# Editing a nanobody against ribosomal protein eL22

The target is large ribosomal subunit protein eL22 from *Galendromus occidentalis*.

Target sequence: MAAAKPARKPVKKTKKGVSGTGKKVGGKKGQLKYFVDCAHPVEDGIMKVSEFEAFLNSRIKVNNKTNNLGKDIVVSREKNKILITSNIAFSKRYLKYLTKKYLKKAGVRDWLRVVATTKDAFELVYYKVPNEDEGEEEEGNE

Starting nanobody, numbered sequentially: QVQLQESGGGLVQAGGSLRLSCAASGNIRSLNFMGWYRQAPGKEREFVAAILYSGSAQYADSVKGRFTISRDNAKNTVYLQMNSLKPEDTAVYYCASDGPKYWGQGTQVTVSS

Structure prediction before any mutation:
């Protein structure tokens, strides 16, 4: 069990986390990889990892268009972890945004917080206390 | 340290009802997640229902419409009302809390046909 993290600095979610990523890093050496560990909620039956995978495939925008992943972004699954592999710019913050959107769509947003575990990974964990902040900073200061 | 104590299990005929209770005690700070899991002989433990401090509830598909979870936050107690019971519901029912991190000892529910 990792120590609970206090809320950090979230930013406006409608900006950088939603737009297409544009061209930036290409080739194998600059490939980005991110993980979302869904083991806990999936093992408990609260969430289906296959539905989350399908959501990501349909909702990730490339050049401001959904369903436009091509060869640039691959969403895959290793057991109950989601792996995002990208040859173009793709931010960890955008992955967090989409993960939260999925949790809302699935009706479990108030159940699960999205916690950064490493620079390249998130984990879905249950809120331990009723009024605990989400696992990351709020993105807007407004 | 948190202790969970289940009660209310027993033998009931198919179509009948039972109400399970689970009281939390010990070093309680504030419990958000409280829920029920069950394990039938030869099967893995499976999720049944859970409820947050706020009252938000989730159910396994196999029990939706038949089971209702509720909680009394003042007593740190969660309840599972089980209606229209089927032989397939026969299992040891476990209360779980905090993630879940804490588990009760289990209470047997047997549904005879």
């Amino acid at each position: 069990m990792a120590a609970a993290k206090p809320a950090r600095k979230p930013v406006k979610k409608t900006k950088k986390g939603v737009s297409g990523t544009g061209k930036k890093v290409g080739g194998k050496k600059g490939q980005l990889k991110y993980f979302v560990d869904c083991a806990h909620p999936v093992e408990d039956g609260i969430m289906k990892v296959s539905e989350f995978e399908a959501f990501l495939n349909s909702r990730i925008k490339v050049n401001n268009k959904t369903n436009n992943l091509g060869k640039d972004i691959v969403v895959s699954r290793e057991k109950n972890k989601i792996l995002i592999t990208s040859n173009i710019a793709f931010s960890k913050r955008y992955l967090k945004y989409l993960t939260k959107k999925y949790l809302k769509k699935a009706g479990v947003r108030d159940w699960l917080r999205v916690v950064a575990t490493t620079k390249d990974a998130f984990e879905l964990v249950y809120y331990k206390v009723p009024n605990e902040d989400e696992g990351e900073e709020e993105e807007g200061n407004e | 340290q948190v202790q969970l104590q289940e009660s209310g299990g027993g033998l009931v005929q198919a179509g009948g009802s039972l109400r399970l209770s689970c009281a939390a005690s010990g070093n309680i700070r504030s419990l958000n997640f409280m829920g029920w899991y069950r394990q039938a002989p030869g099967k893995e433990r499976e999720f049944v229902a859970a409820i947050l401090y706020s009252g938000s509830a989730q159910y396994a598909d196999s029990v939706k419409g038949r089971f209702t979870i509720s909680r009394d936050n003042a007593k740190n107690t969660v309840y599972l009302q089980m209606n229209s019971l089927k032989p397939e519901d026969t299992a040891v029912y476990y209360c779980a809390s905090d993630g879940p991190k804490y588990w009760g000892q289990g209470t047997q529910v047997t549904v005879s046909s």

All structures here are modelled, and the binding effects are predicted from them rather than measured.

## Round 1: leucine 52 to glutamate, serine 54 to isoleucine

In the binder's CDR2, Leu52 rests against target Asp110 and Trp111, while Ser54 grazes Asp110. Predicted affinity falls sharply, and the start remains the parent sequence. No reliable pose emerges. Glutamate may be repelled by Asp110, though either edit could be responsible.

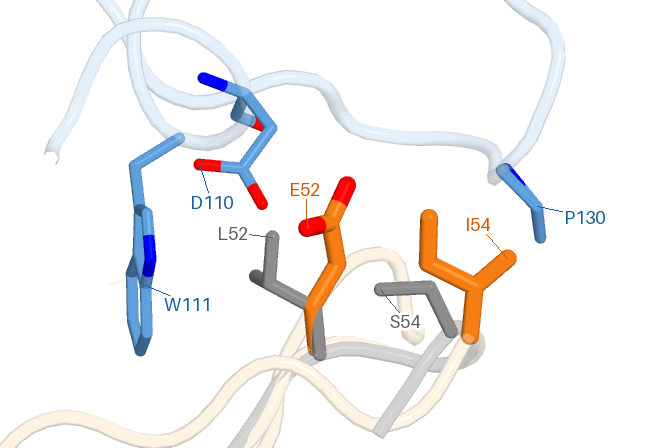
Leucine 52 to glutamate and serine 54 to isoleucine, overlaid on the earlier pose, with old side chains gray, new ones orange and target Asp110, Trp111 and Pro130 blue. Each close-up shows one of several predicted models, with close polar atoms joined by dashes; the text counts only contacts that most of the models share.

## Round 2: serine 30 to glycine, isoleucine 51 to leucine

CDR1's Ser30 brushes target Lys128, Val129 and Pro130, and CDR2's Ile51 brushes target Trp111. The pair is computed to be unfavorable. The variant cannot be placed with confidence, and such faint contacts do not explain the loss.

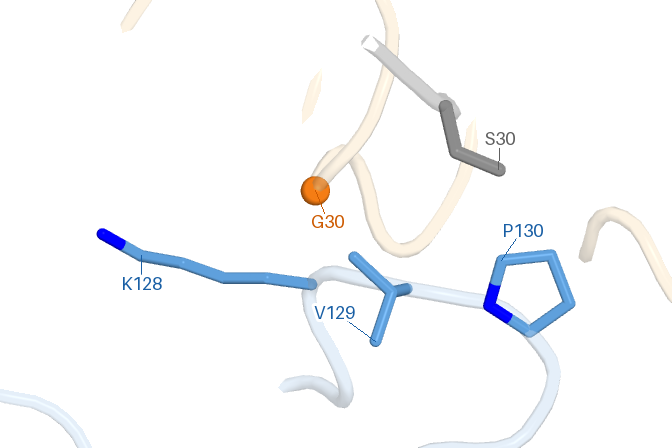
Serine 30 to glycine, overlaid on the earlier pose beside target Lys128, Val129 and Pro130.

## Round 3: leucine 52 to asparagine, alanine 57 to threonine

Binder Leu52 offers only hydrocarbon to target Asp110 and Trp111, and binder Ala57 scarcely reaches Trp111. Predicted binding is stronger, so both edits enter the parent sequence.

Asn52 keeps the Trp111 contact and hydrogen-bonds to the Asp110 backbone, while Thr57 stays peripheral. Binder Ser54 gains a hydrogen bond to Asp110, and binder Asp61 a salt bridge with target Lys48. An amide probably suits this partly polar spot, although its contribution is not isolated.

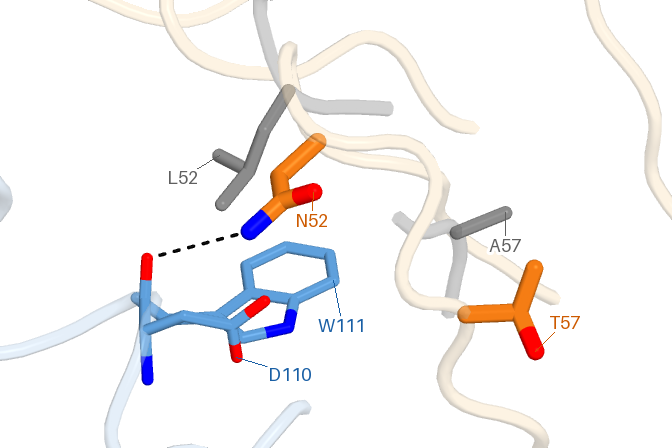
Leucine 52 to asparagine and alanine 57 to threonine, with target Asp110 and Trp111.

## Round 4: glutamine 58 to serine

CDR2's Gln58 hydrogen-bonds to the backbone of target Gly107 and lies against Val108 and Trp111. With this single edit, predicted binding is much weaker. There is no dependable pose, but serine is probably too short to replace those contacts.

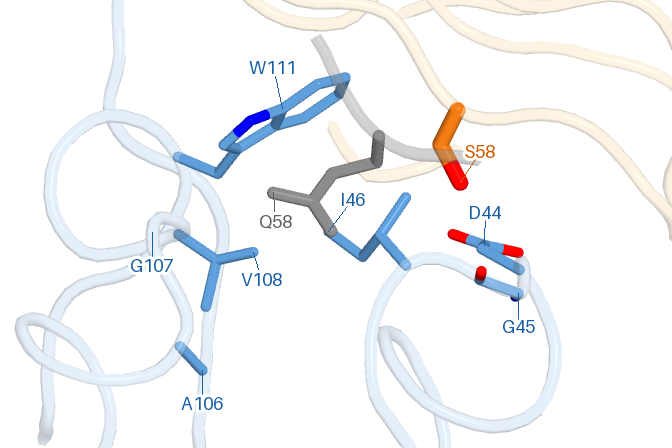
Glutamine 58 to serine, with target Gly107, Val108 and Trp111.

## Round 5: tyrosine 53 to tryptophan, aspartate 98 to threonine

Neither Tyr53 in CDR2 nor Asp98 in CDR3 touches the target consistently. Predicted affinity rises, and both edits are kept.

Trp53 meets target Val129 and Pro130, and Thr98 meets target Tyr126, although binder Ser54 loses its hydrogen bond. The larger ring may bury more nonpolar surface, and removing a negative charge near target Asp44 could also help.

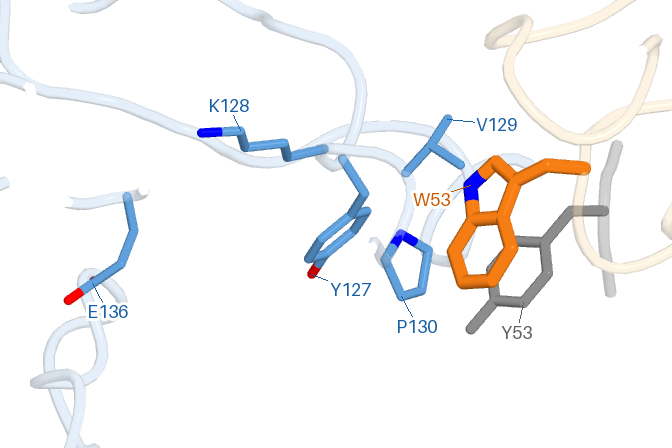
Tyrosine 53 to tryptophan, near target Val129 and Pro130.

## Round 6: asparagine 52 to glutamate, glutamine 58 to arginine

In the current parent sequence, Asn52 leans on target Trp111. Binder Gln58 contacts target Ile46, Val108 and Trp111 and bonds to the Gly107 backbone. Predicted binding weakens. Both replacements still reach Trp111, but Arg58 lacks the Ile46 contact and the Gly107 bond, a plausible cost.

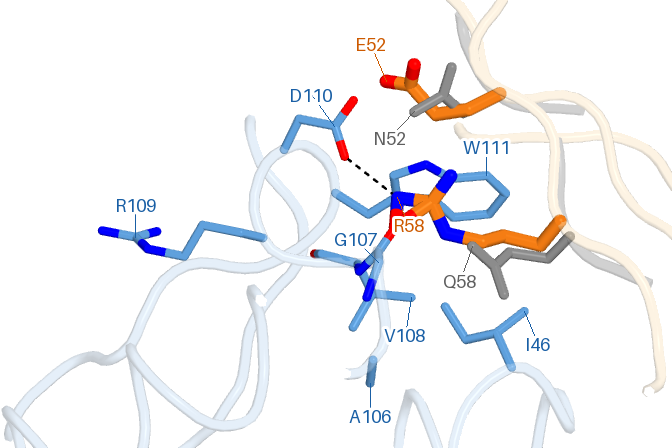
Glutamine 58 to arginine and asparagine 52 to glutamate, with target Ile46, Gly107, Asp110 and Trp111.

## Round 7: asparagine 32 to glutamine, asparagine 52 to serine

CDR1's Asn32 skims target Tyr126, Tyr127 and Val129, while binder Asn52 sits against target Trp111. Together the edits are computed to be unfavorable. Gln32 settles against Tyr126 and Ser52 retains Trp111, so the contacts offer no clear explanation.

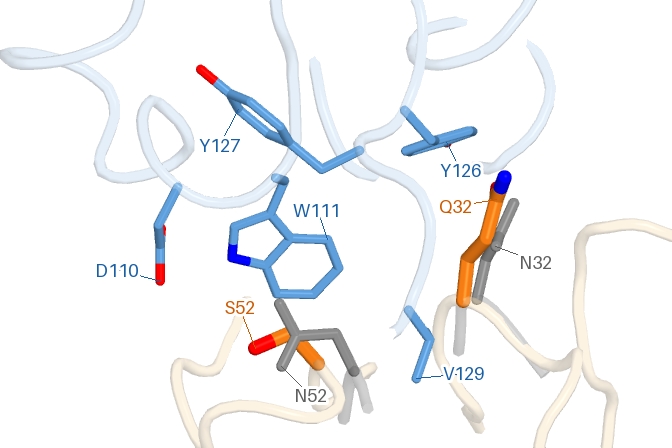
Asparagine 32 to glutamine and asparagine 52 to serine, with target Trp111 and Tyr126.

## Round 8: asparagine 32 to leucine, phenylalanine 33 to leucine

Next to the lightly engaged Asn32, binder Phe33 spans target Asp44, Trp111 and Tyr126. Predicted affinity falls. Leu32 reaches target Lys128, but Leu33 loses Asp44 and binder Trp53 loses target Val129. Leucine may fill this space less fully than an aromatic ring.

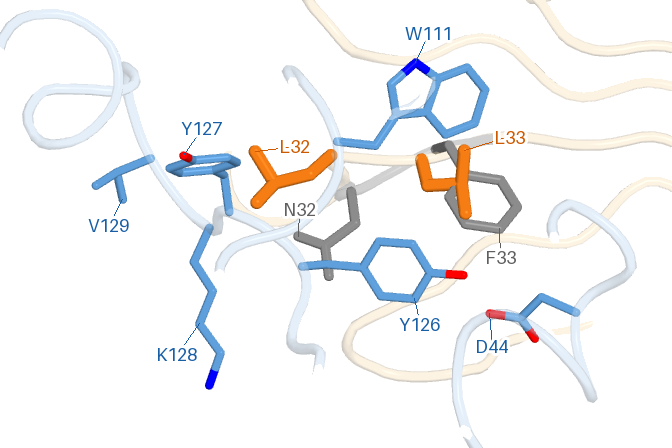
Phenylalanine 33 to leucine and asparagine 32 to leucine, with target Asp44, Trp111, Tyr126 and Lys128.

## Round 9: serine 30 to lysine, serine 56 to isoleucine

Binder Ser30 now has no lasting contact, whereas CDR2's Ser56 hydrogen-bonds to target Asp110 and touches Trp111. The result is weaker predicted binding. Lys30 only grazes target Val129. Ile56 contacts both of serine's partners, but the missing hydroxyl bond probably matters.

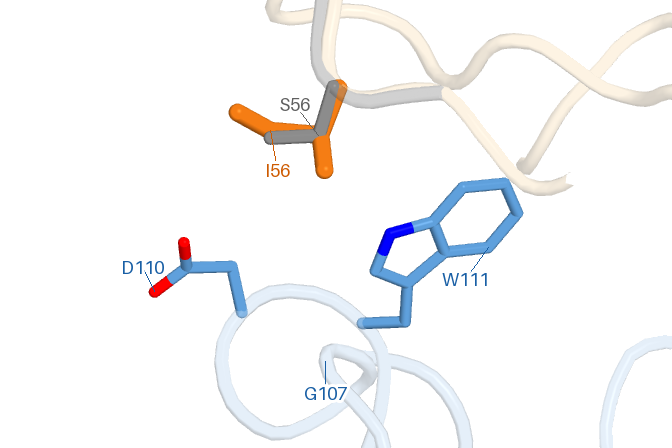
Serine 56 to isoleucine, with target Gly107, Asp110 and Trp111.

## Round 10: asparagine 52 to valine, serine 56 to arginine

Both original binder residues touch target Trp111, and Ser56 also bonds to target Asp110. This combination is computed to be strongly unfavorable. No trustworthy pose results. Arginine could complement the aspartate's charge, but may be too bulky here.

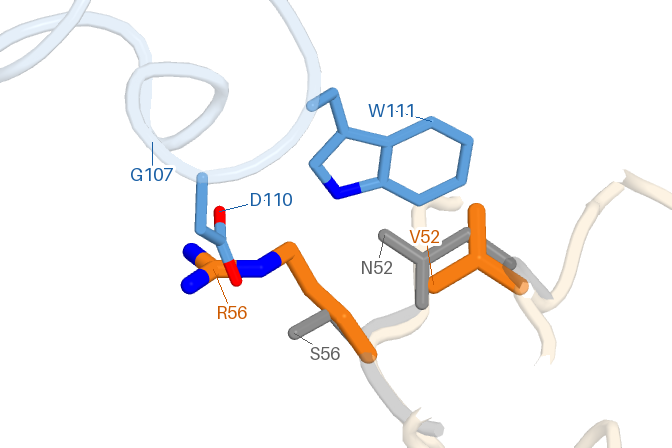
Serine 56 to arginine and asparagine 52 to valine, overlaid on the earlier pose near target Asp110 and Trp111.

## Round 11: serine 56 to glycine, glutamine 58 to alanine

Binder Ser56 and Gln58 hydrogen-bond to target Asp110 and Gly107, respectively. Predicted affinity falls steeply. Gly56 hardly reaches target Trp111, and Ala58 touches only that residue. Losing both bonds, along with the packing against target Ile46 and Val108, is the likely cause.

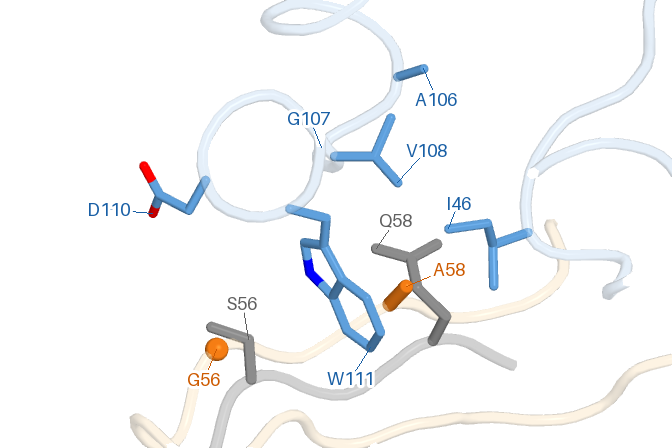
Glutamine 58 to alanine and serine 56 to glycine, with target Ile46, Gly107, Asp110 and Trp111.

## Round 12: isoleucine 51 to leucine, asparagine 52 to isoleucine

Target Trp111 is touched lightly by binder Ile51 and more fully by Asn52. The variant's predicted binding is weaker. Both contacts persist, and binder Ser56 gains a bond to Trp111, but binder Gln58 leaves target Ile46, suggesting an unhelpful shift in CDR2.

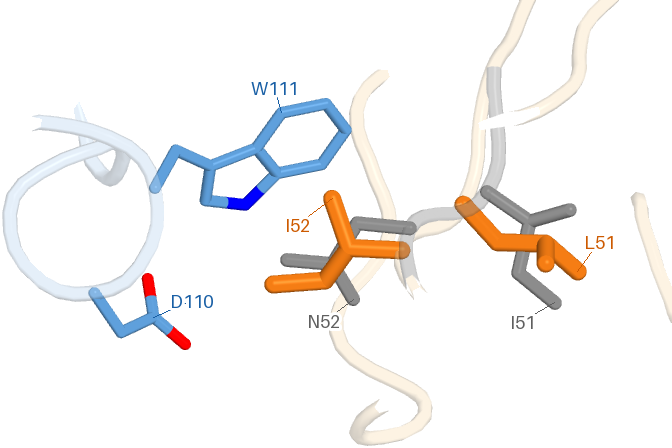
Asparagine 52 to isoleucine and isoleucine 51 to leucine, with target Asp110 and Trp111.

## Round 13: asparagine 52 to glycine, glutamine 58 to asparagine

Binder Asn52 and Gln58 share target Trp111, with Gln58 also reaching target Ile46, Gly107 and Val108. Predicted binding is far weaker. Gly52 nearly loses Trp111. Asn58 keeps it, but gives up the other partners and bonds to the backbone of target Ala106. Side-chain length therefore seems to matter even when the amide is preserved.

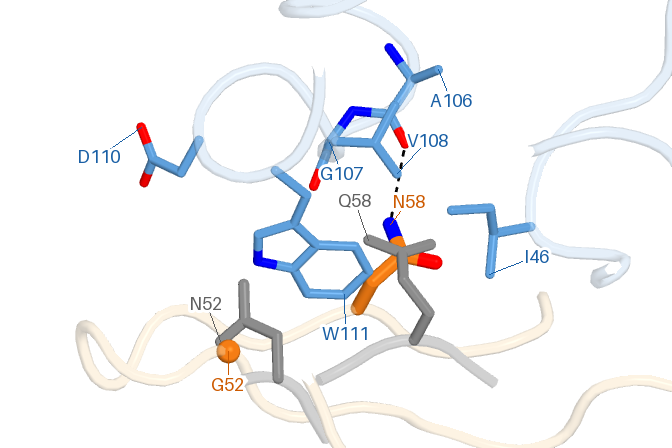
Glutamine 58 to asparagine and asparagine 52 to glycine, with target Ala106, Gly107 and Trp111.

## Round 14: asparagine 32 to tyrosine

Binder Asn32 makes only glancing contact with target Tyr126, Tyr127 and Val129. The edit is computed to be favorable and joins the parent sequence.

Tyr32 lies along target Tyr127, Lys128 and Val129 and hydrogen-bonds to the Asp110 backbone. A ring tipped with a hydroxyl appears to bridge two target loops, which neither glutamine nor leucine does at this position.

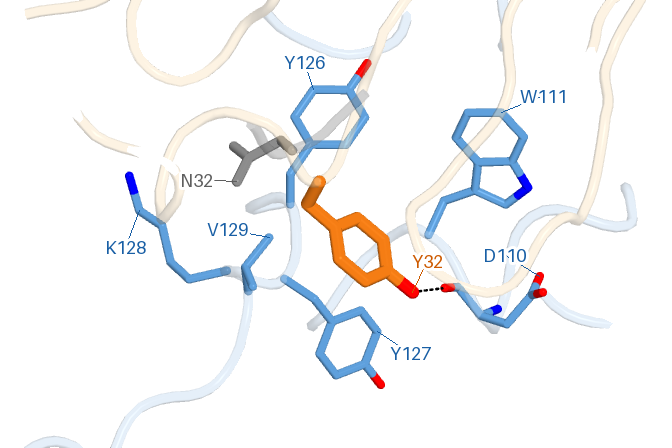
Asparagine 32 to tyrosine, with target Asp110, Tyr127, Lys128 and Val129.

## Round 15: isoleucine 28 to leucine, tyrosine 32 to threonine

CDR1's Ile28 just reaches target Val129, while Tyr32 links that loop to target Asp110. Predicted affinity falls. Leu28 has no persistent contact, and Thr32 touches only target Tyr126. Hydrogen bonds from binder Arg29 to Val129 and binder Asn52 to Asp110 also disappear, so tyrosine may help position other binder residues.

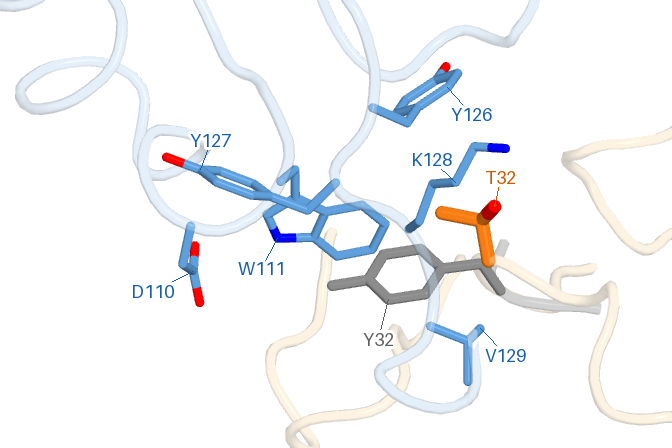
Tyrosine 32 to threonine, with target Asp110, Tyr126 and Val129.

## Round 16: lysine 101 to tyrosine

CDR3's Lys101 forms a salt bridge with target Asp44. Replacing it is computed to be unfavorable. Tyr101 still touches and hydrogen-bonds to Asp44, but a neutral hydroxyl probably cannot replace the charge pairing. Despite gains elsewhere, binder Arg29 and Tyr32 also lose bonds to the target backbone.

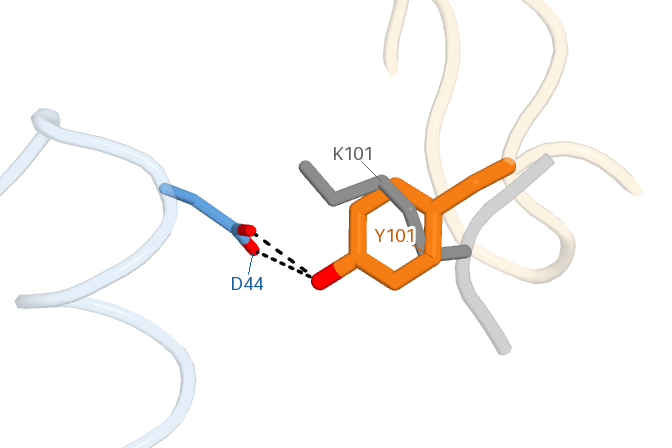
Lysine 101 to tyrosine, beside target Asp44.

## Round 17: asparagine 52 to tyrosine, threonine 98 to leucine

Binder Asn52 now bonds to the backbone and side chain of target Asp110 and touches Trp111. Binder Thr98 bonds to target Asp44 and contacts Tyr126. Predicted binding weakens greatly, leaving the parent sequence unchanged.

Tyr52 retains only Trp111, and Leu98 merely skims Asp44 and Tyr126. Binder Arg29 and Tyr32 lose backbone bonds too, suggesting that the larger side chains disrupt a close polar fit.

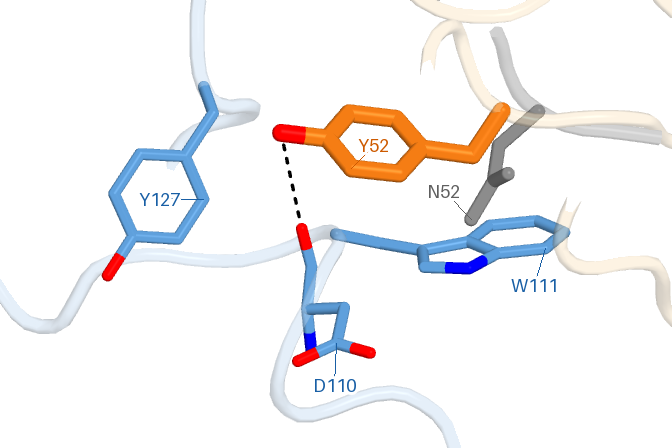
Asparagine 52 to tyrosine, with target Asp110, Trp111 and Tyr127.

## What this target wants from a binder

The best design comes from round 14, with much stronger predicted binding than the start and a confidently modelled interface. It carries Tyr32, Asn52, Trp53, Thr57 and Thr98.

Final sequence: QVQLQESGGGLVQAGGSLRLSCAASGNIRSLYFMGWYRQAPGKEREFVAAINWSGSTQYADSVKGRFTISRDNAKNTVYLQMNSLKPEDTAVYYCASTGPKYWGQGTQVTVSS

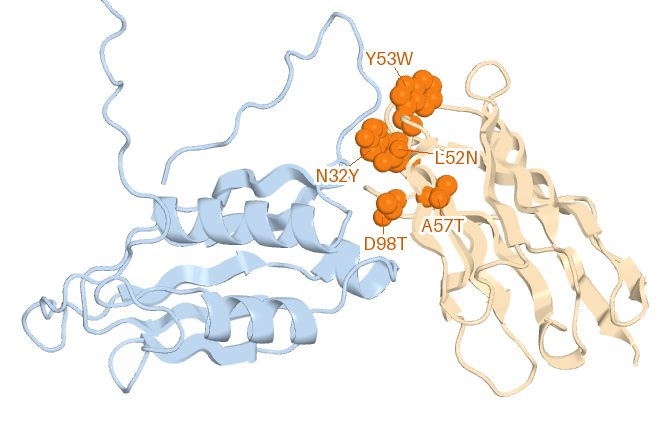
The final complex, with the target pale blue, the binder pale orange and side chains that differ from the start as orange spheres.

Around target Asp110 and Trp111, the predictions favor polar CDR2 residues that both pack and hydrogen-bond: Asn52, Ser56 and the longer Gln58. The evidence is clearest for Gln58, since the other two are only edited in pairs.

Along target Tyr126 to Pro130, they favor aromatic binder residues: Tyr32, supported by a single edit, and more tentatively Phe33 and Trp53. Binder Arg29 adds backbone pairing there. At target Asp44, they favor a positive charge at binder position 101 and probably a small hydroxyl-bearing residue at 98.

The predictions argue against shortening binder Gln58 or neutralizing Lys101 and, less directly, against acidic or hydrophobic residues at 52 and bulky ones at 56.